Interviewer: The starting design is an 83-residue minibinder against a DNA-binding response regulator from Betaproteobacteria.

The target is: MHSKPGEPILPRVYLIDDDPVITFLLADLVESVELPYAVFNSAASFLQQDLSILAGCIVTDVRMPGMSGLELQDELRQRQIDMPIIFISSYPEVPSVVRAMRGGALDFFQKPFSTQQVLDRIQQGLRIDKERAEIQARSREIGERMALLTPREREVLAGVFEGKLTKTIAQELNISQRTAETYRHLIMQKLRAGSLAELVRMAVEFIPGKPGYSAHKSDSIEQ

The binder is: MSDEELEKEAKKELREAVRLFEEGLEKLKKSDDDDDDDKKARKIIGAAVLAILEYFYFRYLLSQRRKARRRRRRRRRRRRRRR

Modelled complex:
């Protein structure tokens, strides 16, 4: 029903295929490297989970009764679930591969597949998801703390990031310099930051100027 | 504010942050000889950081609204089952 309160999300490899021979093979593969996993015999059964608390990497068949793997990809995208997806298929067609890759799939394999290549990609997917989950967790924490700031405190914070002296901030807000200093202290306490440099580091980590993170790439990749 | 408006505001802040960060880095690269260009670049980078913090705030608000909707749906299902 519900996960236990306060427990961390356990990253897993989610194996989705209606063919039990395939799920057994994939389970044996991920067990061989001691990766935790869960098996689903349909896309619909996977979607019954509370997806907002799941983490890991999805390995899904393309053709399944009911909902296809490509339809699953679309549904996850619509629910804003960013877990990496790897497709497998007995009978790949160019339009299906193109659709999967345009939808952001990490990779697409034909059955029978190279076990080494599938494992490498699964492990890459788990690393990608872990990094995204960590960044999202930190951003949620900072966002929650930002919600504690009053409008006045947010004005003071803006002045700080503009490089203004506390005296200047005080003059512009028509408050005493001591009051502005008190606001600076309260802001840092509410944000649980030991220094301005710590806040800058947390924000810069998220800025998409890193390799593979570009505003110009979004024009060529639908999100 | 609707969820769509919050999402729009969040996307706006992220685009602004990316634009400002790129502008600030460009100014730092061109700052070959004076403190005034460094000061302008630092102000622009500071604005980028602030925009990222605002983006985190809007994302938090969206997350809270989704949690509230899921809780209401669970309560309605319990009432309909009469259990």
């Amino acid at each position: 029903m519900h996960s236990k309160p306060g427990e961390p999300i356990l990253p897993r490899v989610y194996l989705i295929d209606d063919d039990p021979v395939i799920t057994f093979l994939l389970a044996d593969l991920v067990e061989s490297v001691e990766l935790p996993y869960a098996v689903f015999n349909s896309a619909a059964s996977f979607l019954q989970q509370d997806l907002s608390i799941l983490a890991g990497c999805i390995v899904t068949d393309v053709r399944m009764p009911g909902m296809s793997g490509l339809e699953l990809q679309d549904e996850l995208r619509q629910r804003q679930i960013d877990m990496p997806i790897i497709f497998i298929s007995s009978y790949p067609e160019v339009p299906s591969v193109v659709r999967a890759m345009r939808g952001g799939a990490l990779d697409f394999f034909q059955k029978p597949f190279s076990t080494q290549q599938v494992l490498d990609r699964i492990q890459q997917g788990l690393r990608i998801d872990k990094e995204r989950a960590e960044i999202q967790a930190r951003s949620r924490e900072i966002g929650e703390r930002m919600a504690l700031l009053t409008p006045r405190e947010r004005e003071v914070l803006a002045g700080v990031f503009e490089g203004k002296l506390t005296k200047t901030i005080a003059q512009e807000l028509n408050i005493s310099q001591r009051t502005a200093e008190t606001y600076r202290h309260l802001i840092m306490q509410k944000l649980r930051a030991g220094s301005l440099a710590e806040l800058v580091r947390m924000a810069v980590e998220f800025i998409p100027g890193k390799p593979g993170y570009s505003a110009h790439k979004s024009d060529s990749i639908e999100q | 504010m609707s969820d769509e408006e919050l999402e729009k505001e969040a996307k706006k802040e992220l685009r602004e942050a990316v634009r400002l960060f790129e502008e600030g880095l460009e100014k730092l690269k061109k700052s070959d000889d004076d403190d005034d260009d460094d000061k302008k670049a630092r102000k622009i980078i500071g604005a980028a950081v602030l925009a990222i913090l605002e983006y985190f705030y809007f994302r938090y608000l969206l997350s809270q609204r989704r949690k509230a909707r899921r809780r209401r749906r669970r309560r309605r299902r319990r009432r309909r089952r009469r259990r």

How does it sit?

Designer: Mainly on its second helix. Binder Val49, Leu50, Ile52 and Leu53 cover a hydrophobic patch around target Met146, Phe161 and Ala203. Binder Phe56, Tyr57 and Tyr60 follow the target helix from Ser139 to Ala147, while the binder's first helix meets target Phe206 and Ile207. All structures here, and every gain, loss or tie, are computed rather than measured.

Interviewer: Does Tyr57Val + Arg70Ser make the association less stable?

Designer: Yes, it is predicted to be less stable. In the baseline, binder Tyr57 lies against target Met146, Ala147 and Arg154, while Arg70 grazes target Ser52. Valine may be too short to replace the ring, but this design has no reliable placement to check.

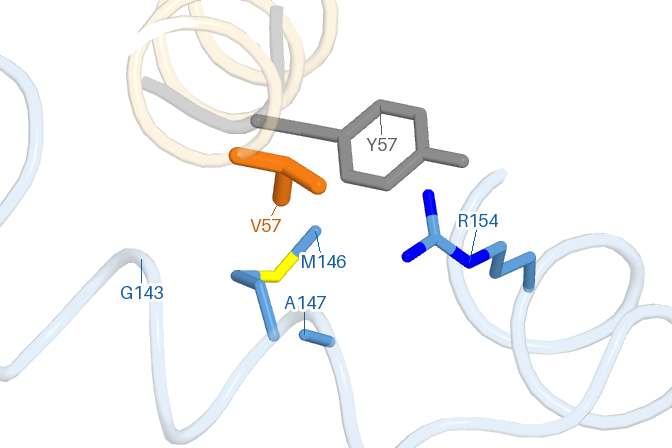
Tyr57Val is shown with the old side chain gray, the new one orange, and target residues including Met146, Ala147 and Arg154 blue. Only one of the repeated predictions is pictured each time, with dashes for its possible hydrogen bonds; the text follows the consensus of the predictions, so the two can differ.

Interviewer: Assume Phe56Met is introduced. Is binding predicted to drop?

Designer: No, it's predicted to rise, and this becomes the baseline. Methionine keeps the ring's contacts with target Ser139, Ile142 and Phe206 and adds Ala203 as the binder shifts. A flexible chain may fit this spot better than a bulky phenyl ring.

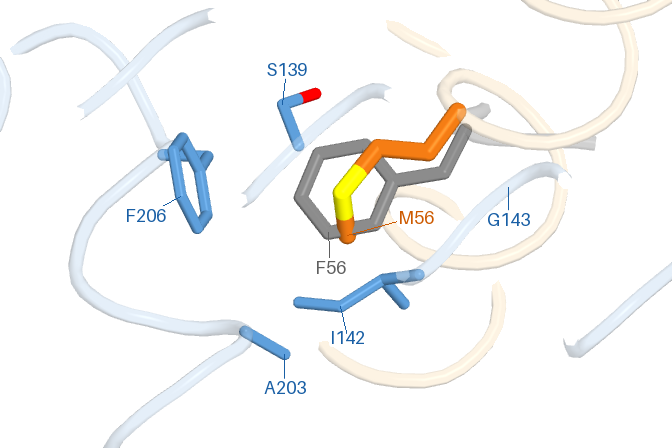
Phe56Met is shown with target Ser139, Ile142, Ala203 and Phe206.

Interviewer: Does Glu22Leu + Gly46Phe + Val49Met + Tyr57Gln bind better or worse than the baseline?

Designer: Far worse in the prediction, with no dependable bound arrangement. Binder positions 46 and 49 both grow beside target Phe161 and may crowd it, while 57 loses its ring beside target Met146. Binder Glu22 has no lasting contact to lose. No single change can be blamed.

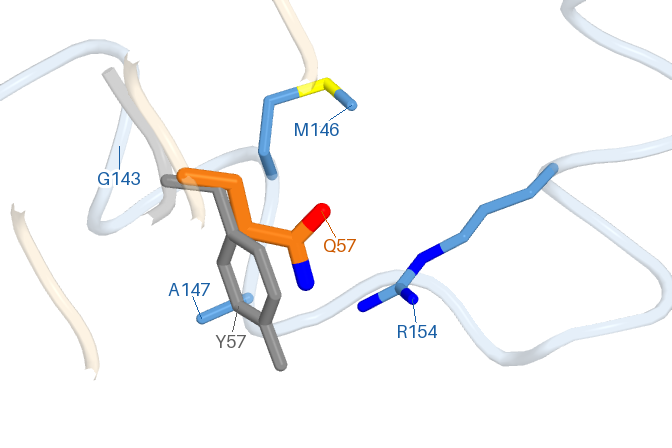
Tyr57Gln is shown with target Met146, Ala147 and Arg154.

Interviewer: Is binding lost with Met56His?

Designer: No, predicted binding is preserved, and the baseline keeps methionine. Histidine gives up target Ala203 but still touches Ile142 and Phe206 and hydrogen-bonds to Ser139. The polar bond may offset the lost packing.

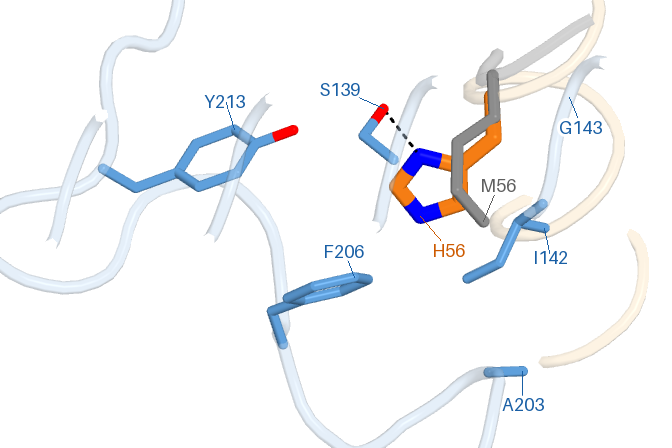
Met56His is shown with target Ser139, Ile142, Ala203 and Phe206.

Interviewer: Would Glu7Asp + Leu14Met strengthen the grip?

Designer: No, modelled binding stays roughly where it is. On the binder's first helix, the shorter Asp7 loses a faint touch on target Gln80, and Met14 rests on target Pro208 just as leucine does.

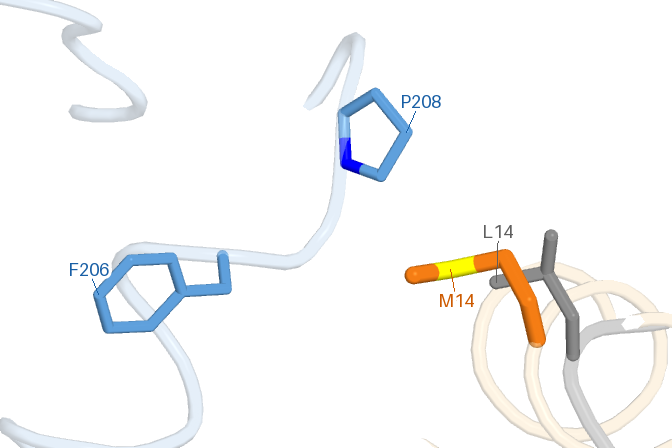
Leu14Met is shown with target Phe206 and Pro208.

Interviewer: What's the binding outcome of Glu7Leu?

Designer: No meaningful shift is predicted. Leucine sits more fully against target Gln80, and binder Lys11 gains a hydrogen bond there. However, binder Leu14 and Val18 leave target Pro208, so the effects may cancel.

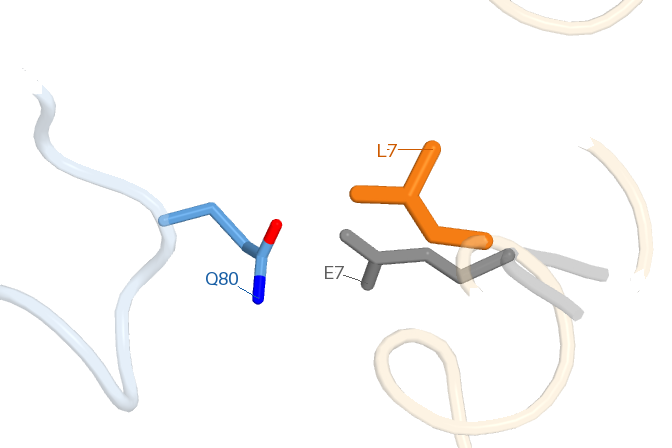
Glu7Leu is shown with target Gln80, with the old binder laid onto the new pose.

Interviewer: Does Arg76Leu make the association less stable?

Designer: No, computed stability is about the same. This position lies in a binder loop, where neither side chain keeps contact with the target.

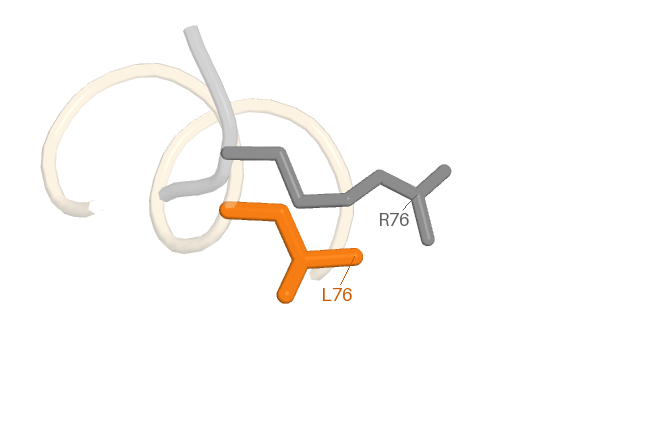
Arg76Leu is shown with no target residue near enough to draw.

Interviewer: Assume Leu53Gln + Tyr57Phe + Tyr60Phe + Arg70Gln. Is binding predicted to drop?

Designer: Yes, steeply, and no convincing complex emerges. Binder Leu53 nestles among target Met146, Phe161, Leu199 and Ala203, where burying a polar amide is probably costly. The design also removes two tyrosine hydroxyls and binder Arg70's salt bridge to target Asp50, so the cause may be shared.

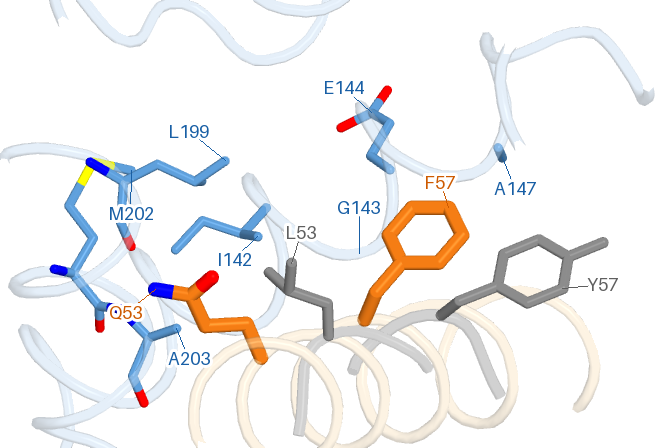
Leu53Gln + Tyr57Phe is laid onto the earlier design's pose beside target Ile142, Ala147, Leu199 and Ala203.

Interviewer: Is Lys43Val + Leu53Thr + Tyr60Glu + Arg70Glu better or worse than the baseline?

Designer: Predicted binding is far worse, and the placement is uncertain. Binder Lys43 only skims the target, so I suspect the other changes. Threonine may underfill the hydrophobic site, Glu60 puts an acid near target Glu144, and Glu70 could repel target Asp50.

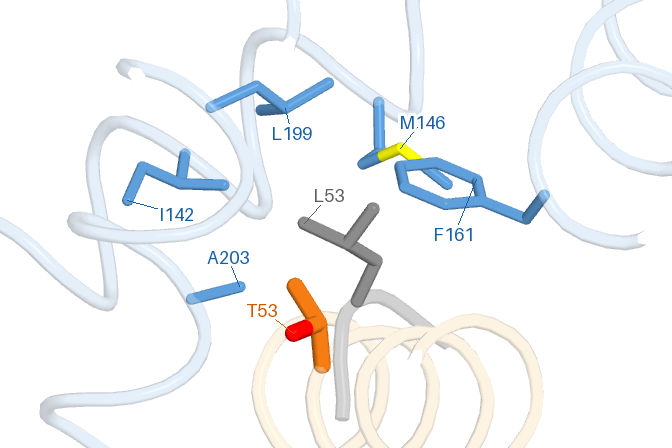
Leu53Thr is laid onto the earlier design's pose beside target Met146, Phe161, Leu199 and Ala203.

Interviewer: Is binding lost with Glu7Ala + Ile52Asp?

Designer: Yes, modelled binding declines. Binder Ile52 touches target Ala203, Phe206 and Ile207, whereas aspartate keeps only Ile207. A charge on this oily surface is the likelier cause, since other changes at binder position 7 matter little.

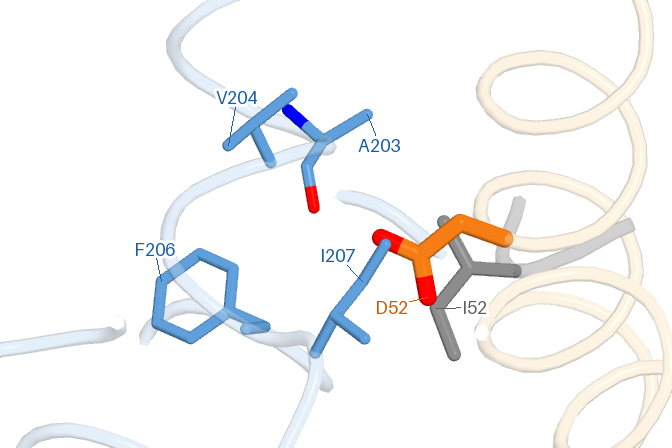
Ile52Asp is shown with target Ala203, Phe206 and Ile207.

Interviewer: Would Phe21Tyr + Glu54Asp + Met56Gln + Arg59Lys strengthen the grip?

Designer: No, it is expected to stay about level. The shorter Asp54 loses the salt bridge to target Arg154. Perhaps in compensation, binder Tyr21 reaches target Tyr213, while binder Gln56 and Lys59 hydrogen-bond to target Ser139 and Gln136 respectively.

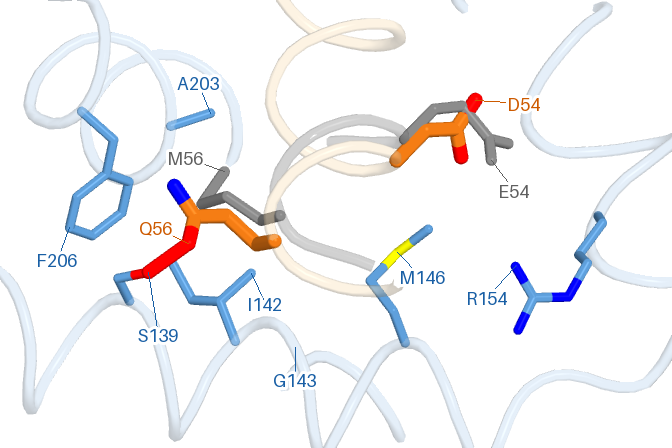
Met56Gln + Glu54Asp is shown with target Ser139, Met146, Arg154 and Phe206.

Interviewer: What's the outcome of Val18His + Met56His + Tyr57Met + Arg77Pro?

Designer: A predicted improvement, and all four changes enter the baseline. Binder His18 hydrogen-bonds to the backbone of target Phe206, and His56 to target Ser139. Binder Met57 keeps tyrosine's partners, while Pro77, in the loop, stays clear of the target. Met56His alone is neutral, so the gain presumably needs at least one of the others.

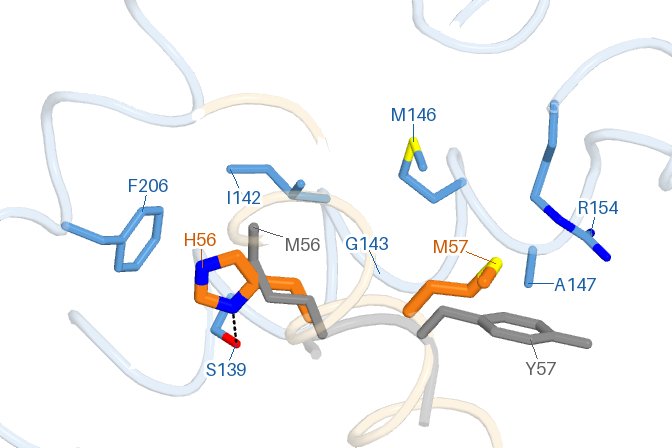
Met56His + Tyr57Met is shown with target Ser139, Met146, Ala147 and Arg154.

Interviewer: Does Glu4Asp + Leu53Ala + Glu54Ile + Tyr60Ile make the association less stable?

Designer: Yes, far less stable by prediction, with no trustworthy bound structure. Binder Glu4 and Glu54 make only glancing contacts in the baseline. More likely, alanine leaves a cavity beside target Met146 and Phe161, and isoleucine cannot match tyrosine's cover over target Gly143, Glu144 and Ala147.

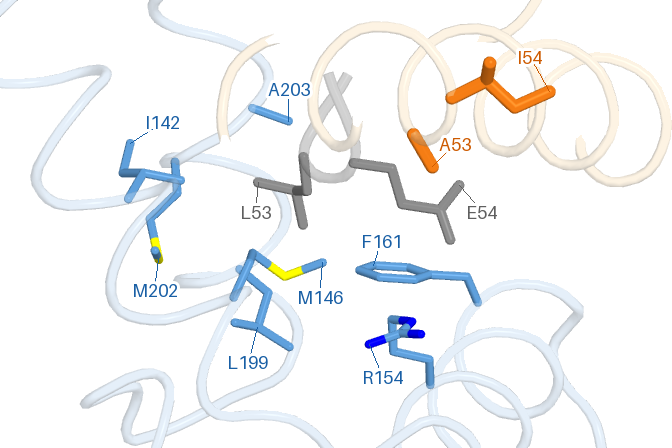
Leu53Ala + Glu54Ile is laid onto the earlier design's pose beside target Met146, Arg154 and Phe161.

Interviewer: Assume Val49Thr + Arg59Tyr. Is binding predicted to drop?

Designer: No, it's predicted to rise, and both changes join the baseline. Binder Arg59 has no stable partner, whereas tyrosine lies along target Gln136, Ser139 and Arg140 and hydrogen-bonds to Gln136. Binder Thr49, similar in size to valine, keeps target Phe161 and Val200 but loses Ala203. Tyrosine looks the likelier contributor, though it isn't isolated and the whole binder shifts.

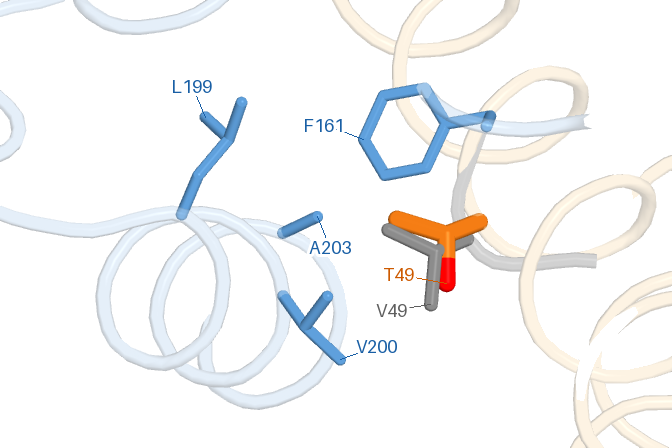
Val49Thr is shown with target Phe161, Val200 and Ala203.

Interviewer: Does Lys11Met + His56Phe + Tyr59Leu + Ser63Val bind better or worse?

Designer: Far worse, as modelled. Binder positions 11, 56 and 59 lose their hydrogen bonds, including those to target Gln80, Ser139 and Gln136 respectively. Position 63 loses a light touch on target Arg140, and the binder moves. These nonpolar replacements cannot make the same bonds, which may explain the drop.

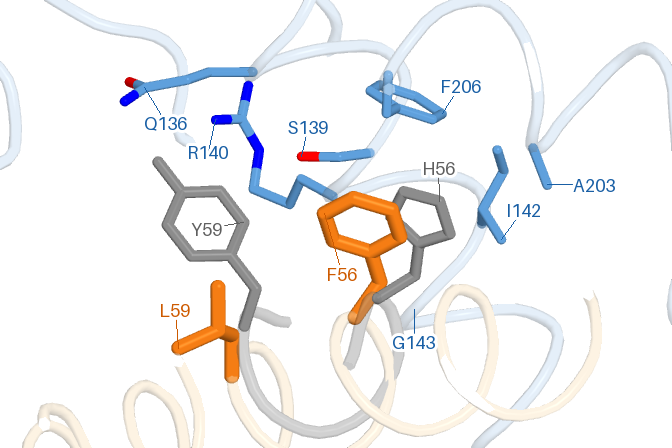
His56Phe + Tyr59Leu is shown with target Gln136, Ser139, Arg140 and Phe206.

Interviewer: Is binding lost with Arg15Ile?

Designer: No, it's predicted to hold, and the baseline stays. Arg15, on the binder's first helix, only brushes target Tyr213, so there seems little to lose when isoleucine makes no lasting contact.

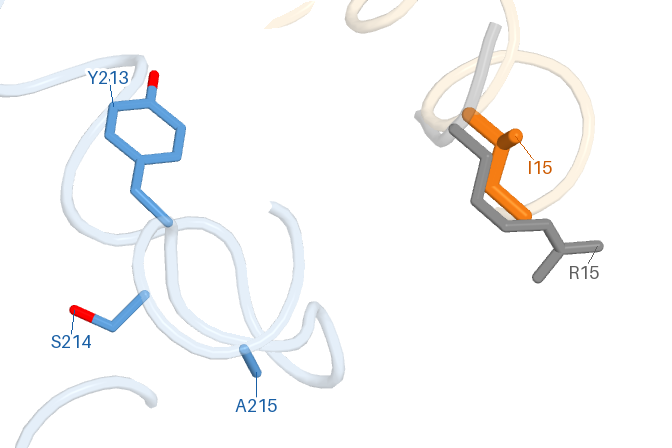
Arg15Ile is shown with target Tyr213, Ser214 and Ala215.

Interviewer: Would Glu54Gln + Tyr60Asn + Lys67Tyr + Arg75Asn strengthen the grip?

Designer: No, the predicted grip weakens greatly. Binder Tyr60 spans target Arg140, Gly143, Glu144 and Ala147, while asparagine reaches only Gly143. Binder position 67 also loosens from target Pro5, and the first helix loses contacts as the binder shifts. Binder positions 54 and 75 contact little or nothing either way, so the lost ring is my main suspect.

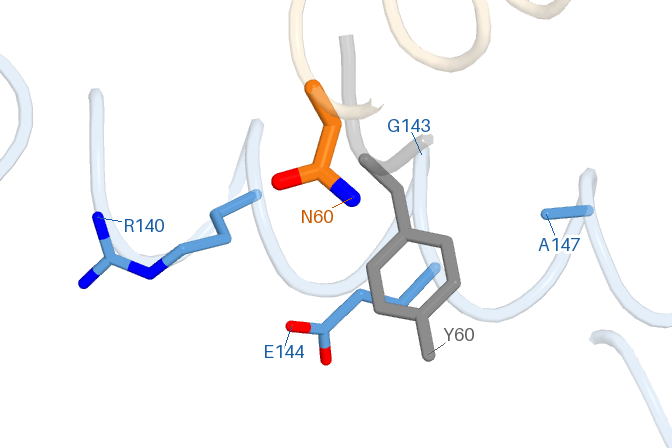
Tyr60Asn is shown with target Arg140, Gly143, Glu144 and Ala147.

Interviewer: Which design is best overall?

Designer: The one carrying Val18His + Val49Thr + Phe56His + Tyr57Met + Arg59Tyr + Arg77Pro, which is predicted to bind far better than the start, with a confidently modelled interface.

Its sequence is: MSDEELEKEAKKELREAHRLFEEGLEKLKKSDDDDDDDKKARKIIGAATLAILEYHMFYYLLSQRRKARRRRRRRRPRRRRRR

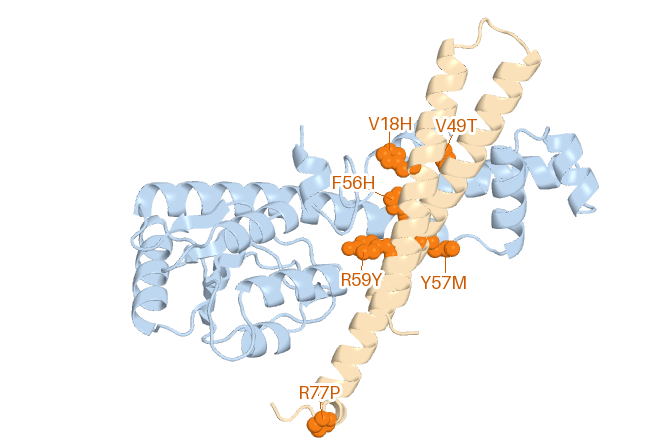
The final complex shows the target in pale blue, the binder in pale orange, and side chains that differ from the start as orange spheres.

Interviewer: What does this target want from a binder?

Designer: The predictions favor hydrophobic binder residues at 50, 52 and 53 over the target patch around Phe161 and Ala203, and a broad ring at 60 across target Gly143. At binder position 56 they favor methionine, or histidine bonding to target Ser139, over phenylalanine. Methionine or tyrosine suits 57, and tyrosine at 59 can engage target Gln136. At the edges, the best design keeps binder Lys11 by target Gln80 and binder Arg70 by target Asp50.

They disfavor an acid at binder position 52, small or polar residues at 53, and losing the ring at 60, although those lessons come from combined changes. The substitutions at binder positions 7, 14, 15 and 76 offer no predicted gain.